# A minibinder interface with a putative transcriptional regulator

The target is a putative transcriptional regulator from Pseudomonadota.

Target sequence: MTLTLRGLERDGLVSRTVFATVPPRVDYDLTELGHSLKPQLEMLSAWASNNRQAIEQARAKFDQQSSPATSAEDTLRT

Starting minibinder sequence: SLEQNYRSFADFLHSLITNAIAKGAMSPMKGKHIFNDLAKLFMLFGESEKDPDEKRIYRKMSRKLRRDKVMVLKKFGVYSPEDAN

Modelled complex:
Amino acid sequence: MTLTLRGLERDGLVSRTVFATVPPRVDYDLTELGHSLKPQLEMLSAWASNNRQAIEQARAKFDQQSSPATSAEDTLRT
Amino acid sequence: SLEQNYRSFADFLHSLITNAIAKGAMSPMKGKHIFNDLAKLFMLFGESEKDPDEKRIYRKMSRKLRRDKVMVLKKFGVYSPEDAN
């Protein structure tokens, strides 16, 4: 909680309410803007899930180009 | 499912940030802040959610993002005990 909600507050995603109690109480609540992020994150999450295999295939292809044999050749040149 | 979708997104984000740090396009501190901010958002989603199944999913997502943060920071040798939060 004490770990920096300030970035979210500064961006208008979270509101901070301080109550003058003993000790002081601080409440954090999502703003309307903060709540509006949930559907966007749901869409991004569905995209990531739907494209997982394509992303993994692309990563594997890239890693093939960086094979240990190719890296060993580069190391020997230095 | 919603839970599997969020897991896939966290895994995608983990790879994206790892690669950006590895090629010098992003500092590890920037990566740490991205994970922390998203984990806080999902923590708050969980606190505001009334459906116990969705509440659980949001809380798990927050925890996973914090664990992924630690894994990335350890990979690049910049992890400190304070980062466990």

All structures and binding effects described here come from computation, not measurement.

## The binder's first two helices

The first candidate, F9→I/S15→A/K40→R, alters two positions in helix 1 and one in helix 2. The starting design has no reliable placement on the target, so the original residues have no assignable contacts. The variant looks like a worse predicted binder than the start, which remains the template, the best design so far and the basis for the next candidate. The variant cannot be placed either, leaving the decline without a structural explanation.

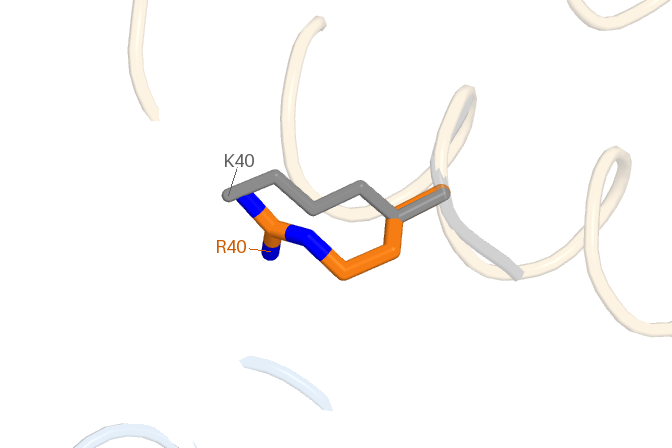
K40→R, with the old binder laid onto the new pose, the old side chain in gray and the new in orange; target residues, blue in other close-ups, are too distant to be drawn. In every panel, a dashed line is a polar contact in that particular model; a bond that most other predictions lack is treated as absent in the text.

The candidate S8→D/D37→T adds a carboxylate to helix 1 and removes one from helix 2, again at positions without known partners. It is a predicted gain for binding and becomes the template. The binder now takes a defined position, with D8 lying against target S49 and hydrogen bonding to it, and T37 resting on target L8. Aspartate is a good acceptor for a serine hydroxyl, and threonine suits a leucine neighbor better than a charged group does, so either replacement could be responsible.

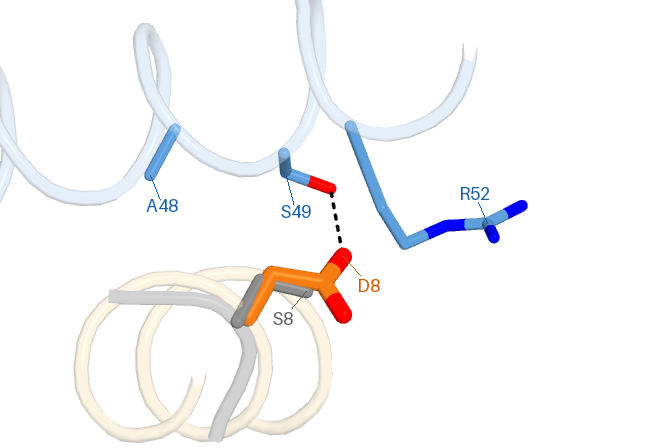
S8→D beside target A48, S49 and R52.

In N5→M/F45→L, the original N5 touches target S45, A46 and S49 and hydrogen bonds to the last, while F45 sits against target L30, K38 and L41. Set against the template, the candidate ranks worse in predicted binding. No dependable arrangement of the complex remains. Methionine lacks the hydrogen-bonding amide and leucine offers less surface than phenylalanine, so both helices may lose some hold.

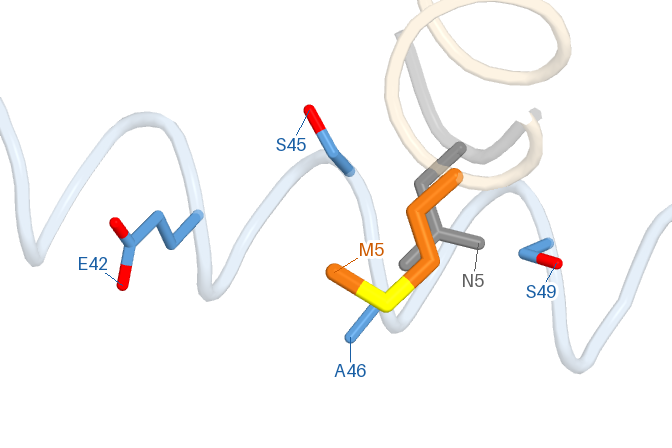
N5→M with target E42, S45, A46 and S49.

The replacements F12→L/E47→K affect a ring that meets target W47 and I55 and a helix 2 glutamate with no lasting partner. The resulting complex is predicted to bind far more tightly than the template, and both replacements are carried forward. L12 keeps only the contact with target I55, while K47 forms a salt bridge with target D29 and a hydrogen bond to the backbone of target Y28. Elsewhere, binder S15 gains a hydrogen bond to target R59, and binder F9 leaves target A48. Exchanging a negative charge for a positive one near an aspartate is an attractive explanation, although the smaller residue at position 12 may contribute too.

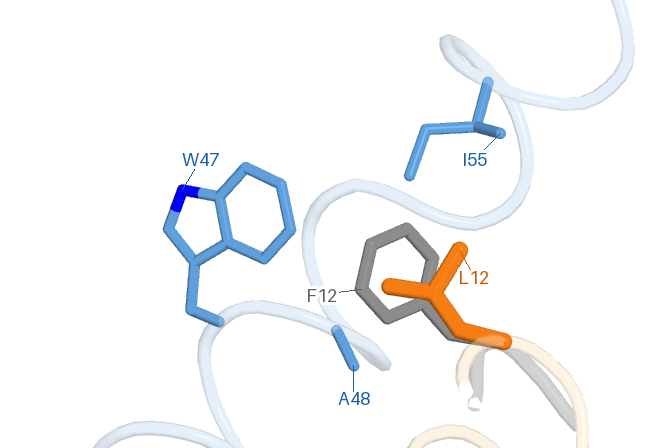
F12→L with target W47, A48 and I55.

The candidate Y6→M/D8→S replaces a tyrosine lying across target E42 and S45 and the aspartate bonded to target S49. Its binding is predicted to be weakened relative to the template. M6 keeps the same neighbors, S8 touches target A48 and S49 and hydrogen bonds to target R52, and binder Y58 gains a hydrogen bond to target E42. These contacts do not explain the loss, though flexible methionine may be a poor substitute for a rigid ring.

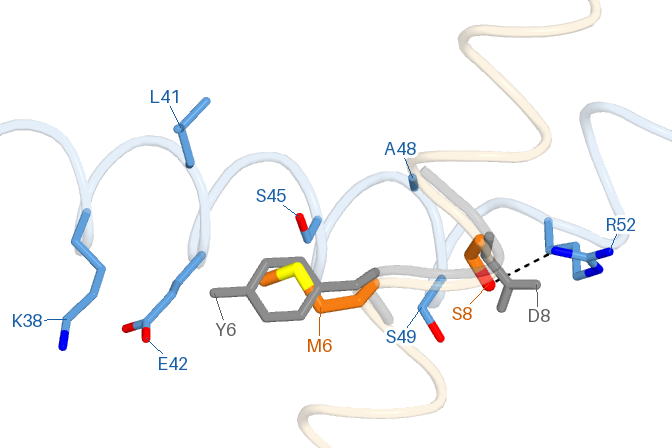
Y6→M/D8→S along the target helix bearing E42, S45, S49 and R52.

## The target's N-terminal region and the helix bearing K38

In F9→T/K40→H, the phenylalanine initially contacts target L44 and S45, and the lysine contacts target T4 and L5. In the model, this variant looks like a worse binder than the template. H40 hydrogen bonds to target T4 and stays against target L5, but T9 reaches only target S45, and binder Y6 loses target E42. The reduced nonpolar cover of target L44 may outweigh the new hydrogen bond.

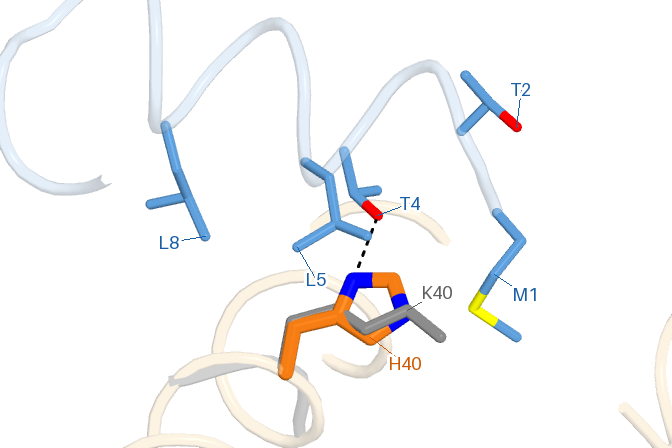
K40→H near target M1, T2, T4, L5 and L8.

The triple replacement H14→L/K40→A/F42→L removes a histidine with no steady target contact, the lysine on target T4 and L5, and a helix 2 ring on target L41. It is a computed gain for binding, and all three replacements enter the template. Neither new leucine holds a target contact, and A40 only grazes target M1, T4, L5 and L8. However, binder Y6 now reaches target L41, binder D8 reaches target A48, and binder Y58 hydrogen bonds to target E42, while binder T37 leaves target L8. The benefit may come from a reseating of the binder, which cannot be assigned to one replacement.

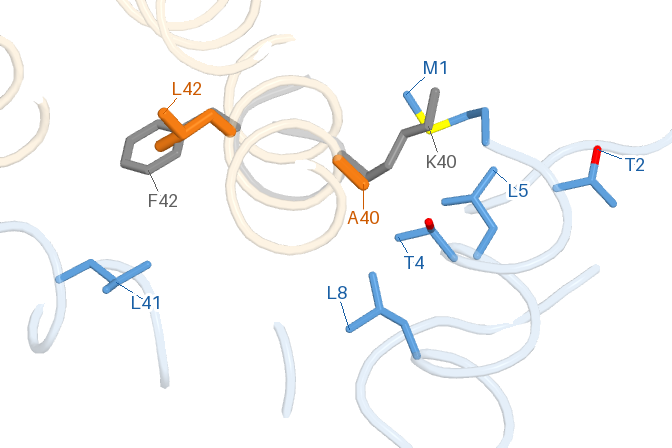
K40→A/F42→L with target M1, T4, L5, L8 and L41.

The candidate N36→S/Y58→N shortens a helix 2 residue touching target T4 and a helix 3 residue that lies on target K38 and bonds to target E42. Against the template, its predicted binding is about equivalent, and it is not retained. S36 and N58 merely brush target T4 and K38, respectively. Binder E54 gains a salt bridge with target K38, and binder F9 and L42 take over from F45 against target L41, which may offset the losses.

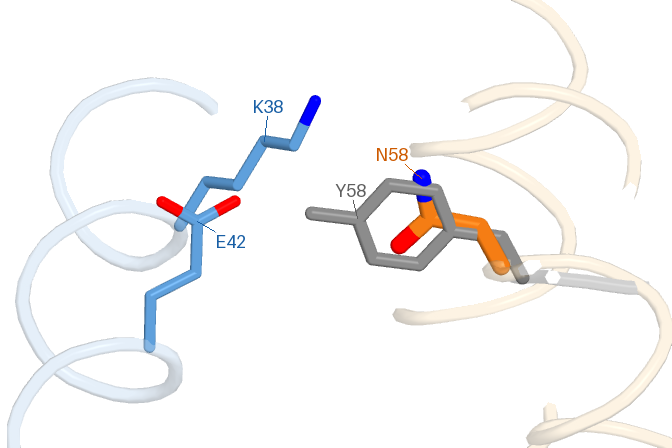
Y58→N opposite target K38 and E42.

## The target's strands and the surface around S49

In F9→W/L44→K/R66→K, the template's F9 touches target L44 and S45, its own L44 covers target V14, Y28 and L30 on the strands, and its R66, in helix 3, skims target M1. The modelled complex binds far less tightly than the template. W9 adds target L41 to its contacts, while K44 keeps target Y28 and L30, bonds to the backbone of the former and loses target V14. K66 remains marginal. Binder Q4 loses its backbone hydrogen bond to target S49, and binder D8 and N36 leave target A48 and T4, respectively. A charge on a nonpolar patch and crowding by tryptophan are both plausible causes.

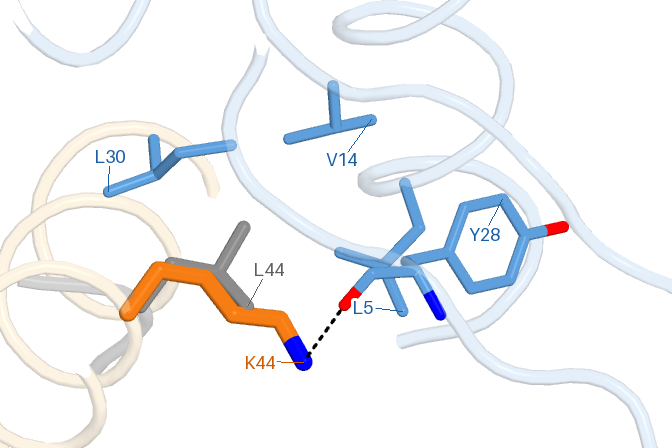
L44→K among target L5, V14, Y28 and L30.

The candidate D8→A/S15→D moves a negative charge along helix 1. In the template, D8 touches target A48 and bonds to target S49, while S15 scarcely reaches target R59. Predicted binding is essentially unchanged, and the template stays. A8 keeps both neighbors without the hydrogen bond, and D15 forms a salt bridge with target R59. Binder N5 settles against target S49 as binder Q4 loses its bond there. The new ion pair may compensate for the lost hydrogen bonds.

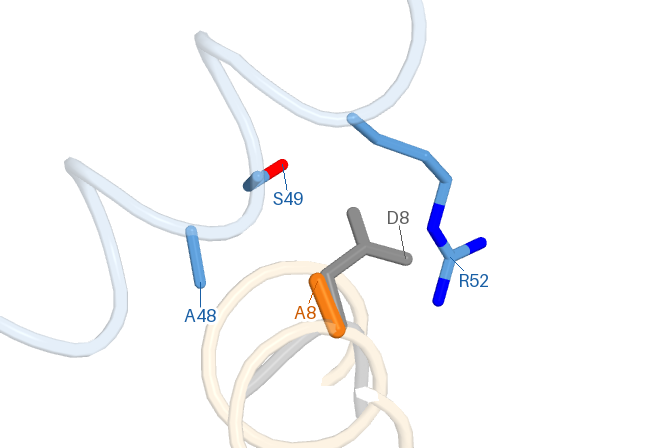
D8→A beside target A48, S49 and R52.

The pair N5→D/L44→Y changes the amide that lies on target S45 and A46 and bonds to target S49, together with the leucine on the target's strands. This variant looks like a far worse binder than the template in the prediction. D5 preserves the asparagine's contacts, whereas Y44 exchanges target V14 for L5, and target L41 passes from binder F45 to F9. A poor fit of the larger tyrosine is a reasonable inference, but the added charge at position 5 may also be costly.

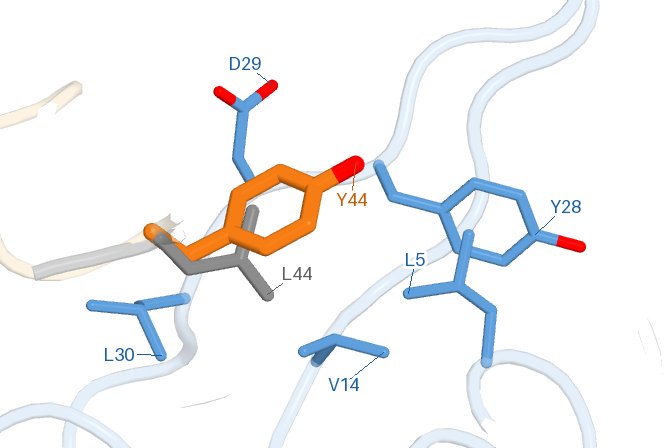
L44→Y with target L5, V14, Y28, D29 and L30.

The candidate N5→S/D8→W replaces both binder side chains that hydrogen bond to target S49. It is a large predicted loss for binding. S5 touches only target S45, and W8 spreads over target A48, S49, R52 and I55, while binder F9 again takes the place of F45 on target L41. Both side-chain bonds to target S49 disappear, as does the backbone bond from binder Q4. Broader coverage apparently does not repay the loss of this polar network.

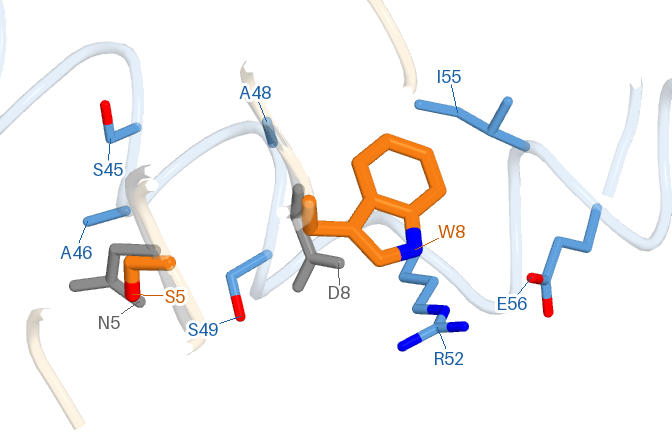
N5→S/D8→W facing target S45, A46, A48, S49, R52 and I55.

In F45→Y/K47→Y, tyrosines replace the ring on target L30, K38 and L41 and the lysine engaging target Y28 and D29. Compared with the template, the candidate is computed to be roughly equivalent and is not adopted. Y45 gives up target L41 but hydrogen bonds to the backbone of target G34 and K38, while Y47 finds no stable partner. The new hydroxyl at position 45 may balance the lost lysine interactions, or both effects may be small.

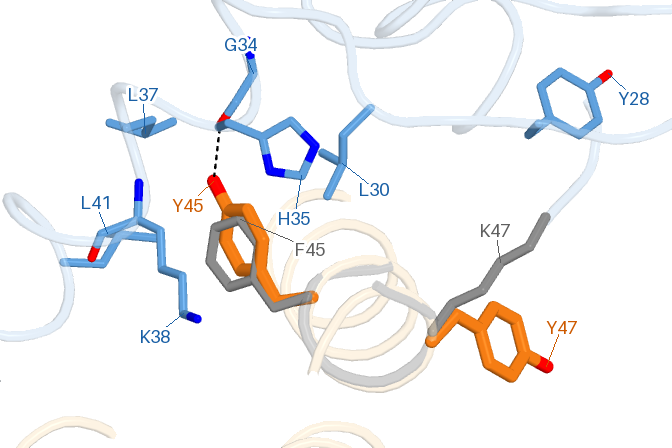
F45→Y/K47→Y with target Y28, L30, G34, K38 and L41.

The candidate D8→E/L12→V lengthens the acid on target A48 and S49 and shortens the leucine on target I55. Its complex is expected to bind less tightly than the template. E8 gains a salt bridge with target R52, but neither it nor binder Q4 bonds to target S49, and V12 makes only glancing contact with target A48 and I55. Valine's shorter reach and lower helix propensity may add to the cost of the missing bonds.

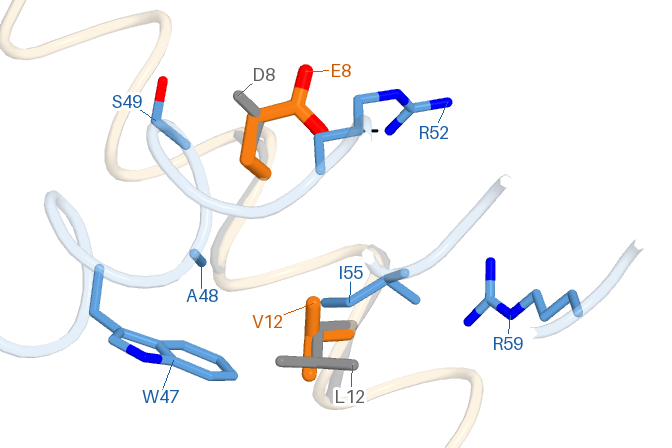
D8→E/L12→V near target A48, S49, R52 and I55.

## The nonpolar contacts and their margins

The replacements Y6→F/L44→V/F45→L trim three side chains: Y6 on target L41, E42 and S45, L44 on target V14, Y28 and L30, and F45 on target L30, K38 and L41. Binding is predicted to be greatly weakened relative to the template. Neither F6 nor L45 reaches target L41, and V44 trades target Y28 for D29. Binder Q4 and D8 lose their respective contacts with target S49 and A48. New contacts from binder M43, E54 and R66 to target L5, K38 and M1 seem insufficient to make up for a less well filled interface.

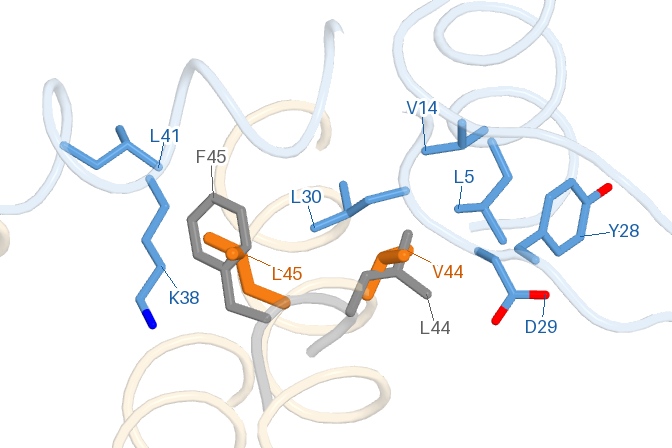
L44→V/F45→L over target V14, Y28, D29, L30, K38 and L41.

The candidate L2→Y/K47→F puts aromatic rings in place of the helix 1 leucine on target E42 and the lysine bonded to target Y28 and D29. It looks like a far worse predicted binder than the template. Neither ring keeps a steady contact, and binder Q4, Y6 and L44 lose target S49, E42 and V14, respectively. Since K47 is replaced without net penalty in F45→Y/K47→Y, the difference may lie in the loss of L2 or the absence of compensating hydrogen bonds.

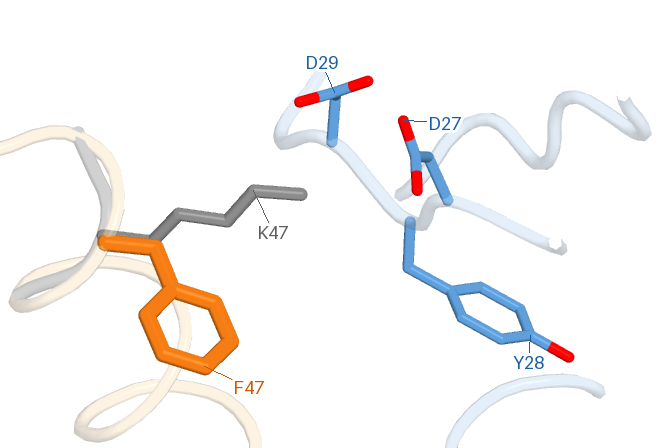
K47→F beside target D27, Y28 and D29.

In F9→V/L44→A, smaller residues replace the ring on target L44 and S45 and the leucine on target V14, Y28 and L30. The pair is a large computed loss for binding. The binder can no longer be positioned with confidence, probably because nonpolar surface is withdrawn from both helices at once.

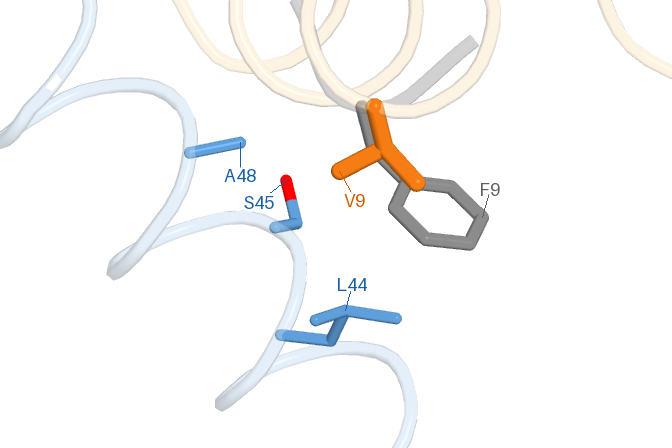
F9→V with target L44, S45 and A48.

The candidate A40→I/R66→M alters two lightly engaged residues, A40 near target M1, T4, L5 and L8, and R66 near target M1. Its predicted binding is about level with that of the template, which is kept. I40 and M66 both turn these faint contacts into close packing, suggesting that extra nonpolar contact at the target's N-terminus brings little net benefit.

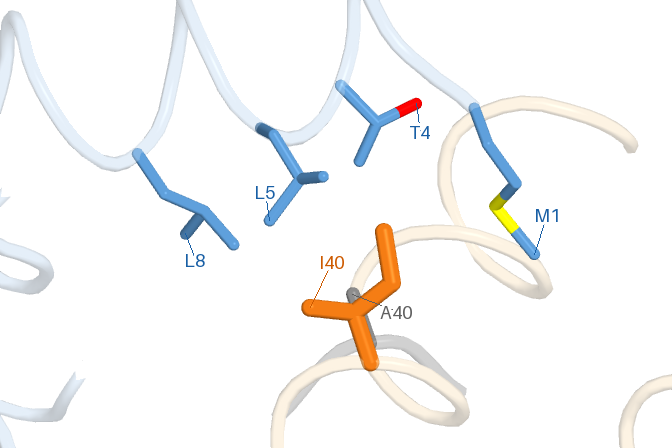
A40→I against target M1, T4, L5 and L8.

## The interface as a whole

The best design overall is the template established by H14→L/K40→A/F42→L, which carries S8→D/F12→L/H14→L/D37→T/K40→A/F42→L/E47→K relative to the start. It is predicted to bind far better than the starting design, and its interface is modelled with confidence.

Final sequence: SLEQNYRDFADLLLSLITNAIAKGAMSPMKGKHIFNTLAALLMLFGKSEKDPDEKRIYRKMSRKLRRDKVMVLKKFGVYSPEDAN

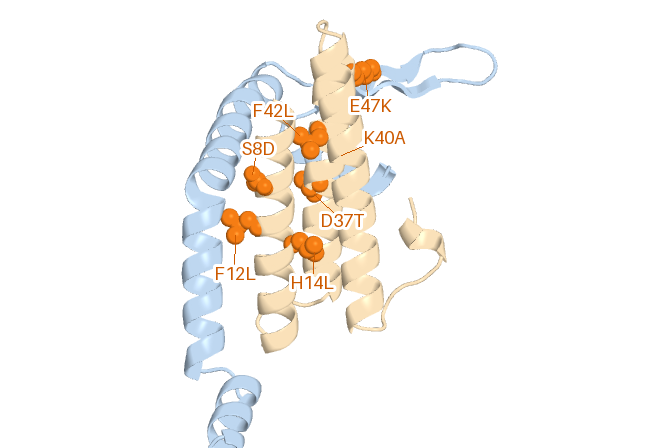
The final complex, with the target in pale blue, the binder in pale orange and the side chains that differ from the start as orange spheres.

The predictions favor a binder that joins a well-filled nonpolar center to specific polar contacts, although the role of each position is inferred from combined replacements. On helix 1, they favor Y6 and F9 against the target helix from L41 to S45, leucine at position 12 against target I55, and short hydrogen-bonding residues, N5 and D8, around target S49. Alanine at position 8 is tolerated when accompanied by D15 opposite target R59.

On helix 2, they favor leucine at position 44 over target V14, Y28 and L30, an aromatic ring at position 45 beside target L30 and K38, and lysine over glutamate at position 47, near target D29. Binder L38 and L41 extend the nonpolar surface and binder E49 pairs with target K38, but none of these is varied. Binder positions 36, 58 and 66 appear more permissive, and position 40 accepts alanine or isoleucine.

The predictions argue against shrinking the central side chains, placing charge or extra bulk at binder position 44, or removing all the hydrogen bonds to target S49. Every candidate that replaces binder N5, Y6, F9 or L44 ranks below its template, so these are the residues the predictions most consistently favor keeping.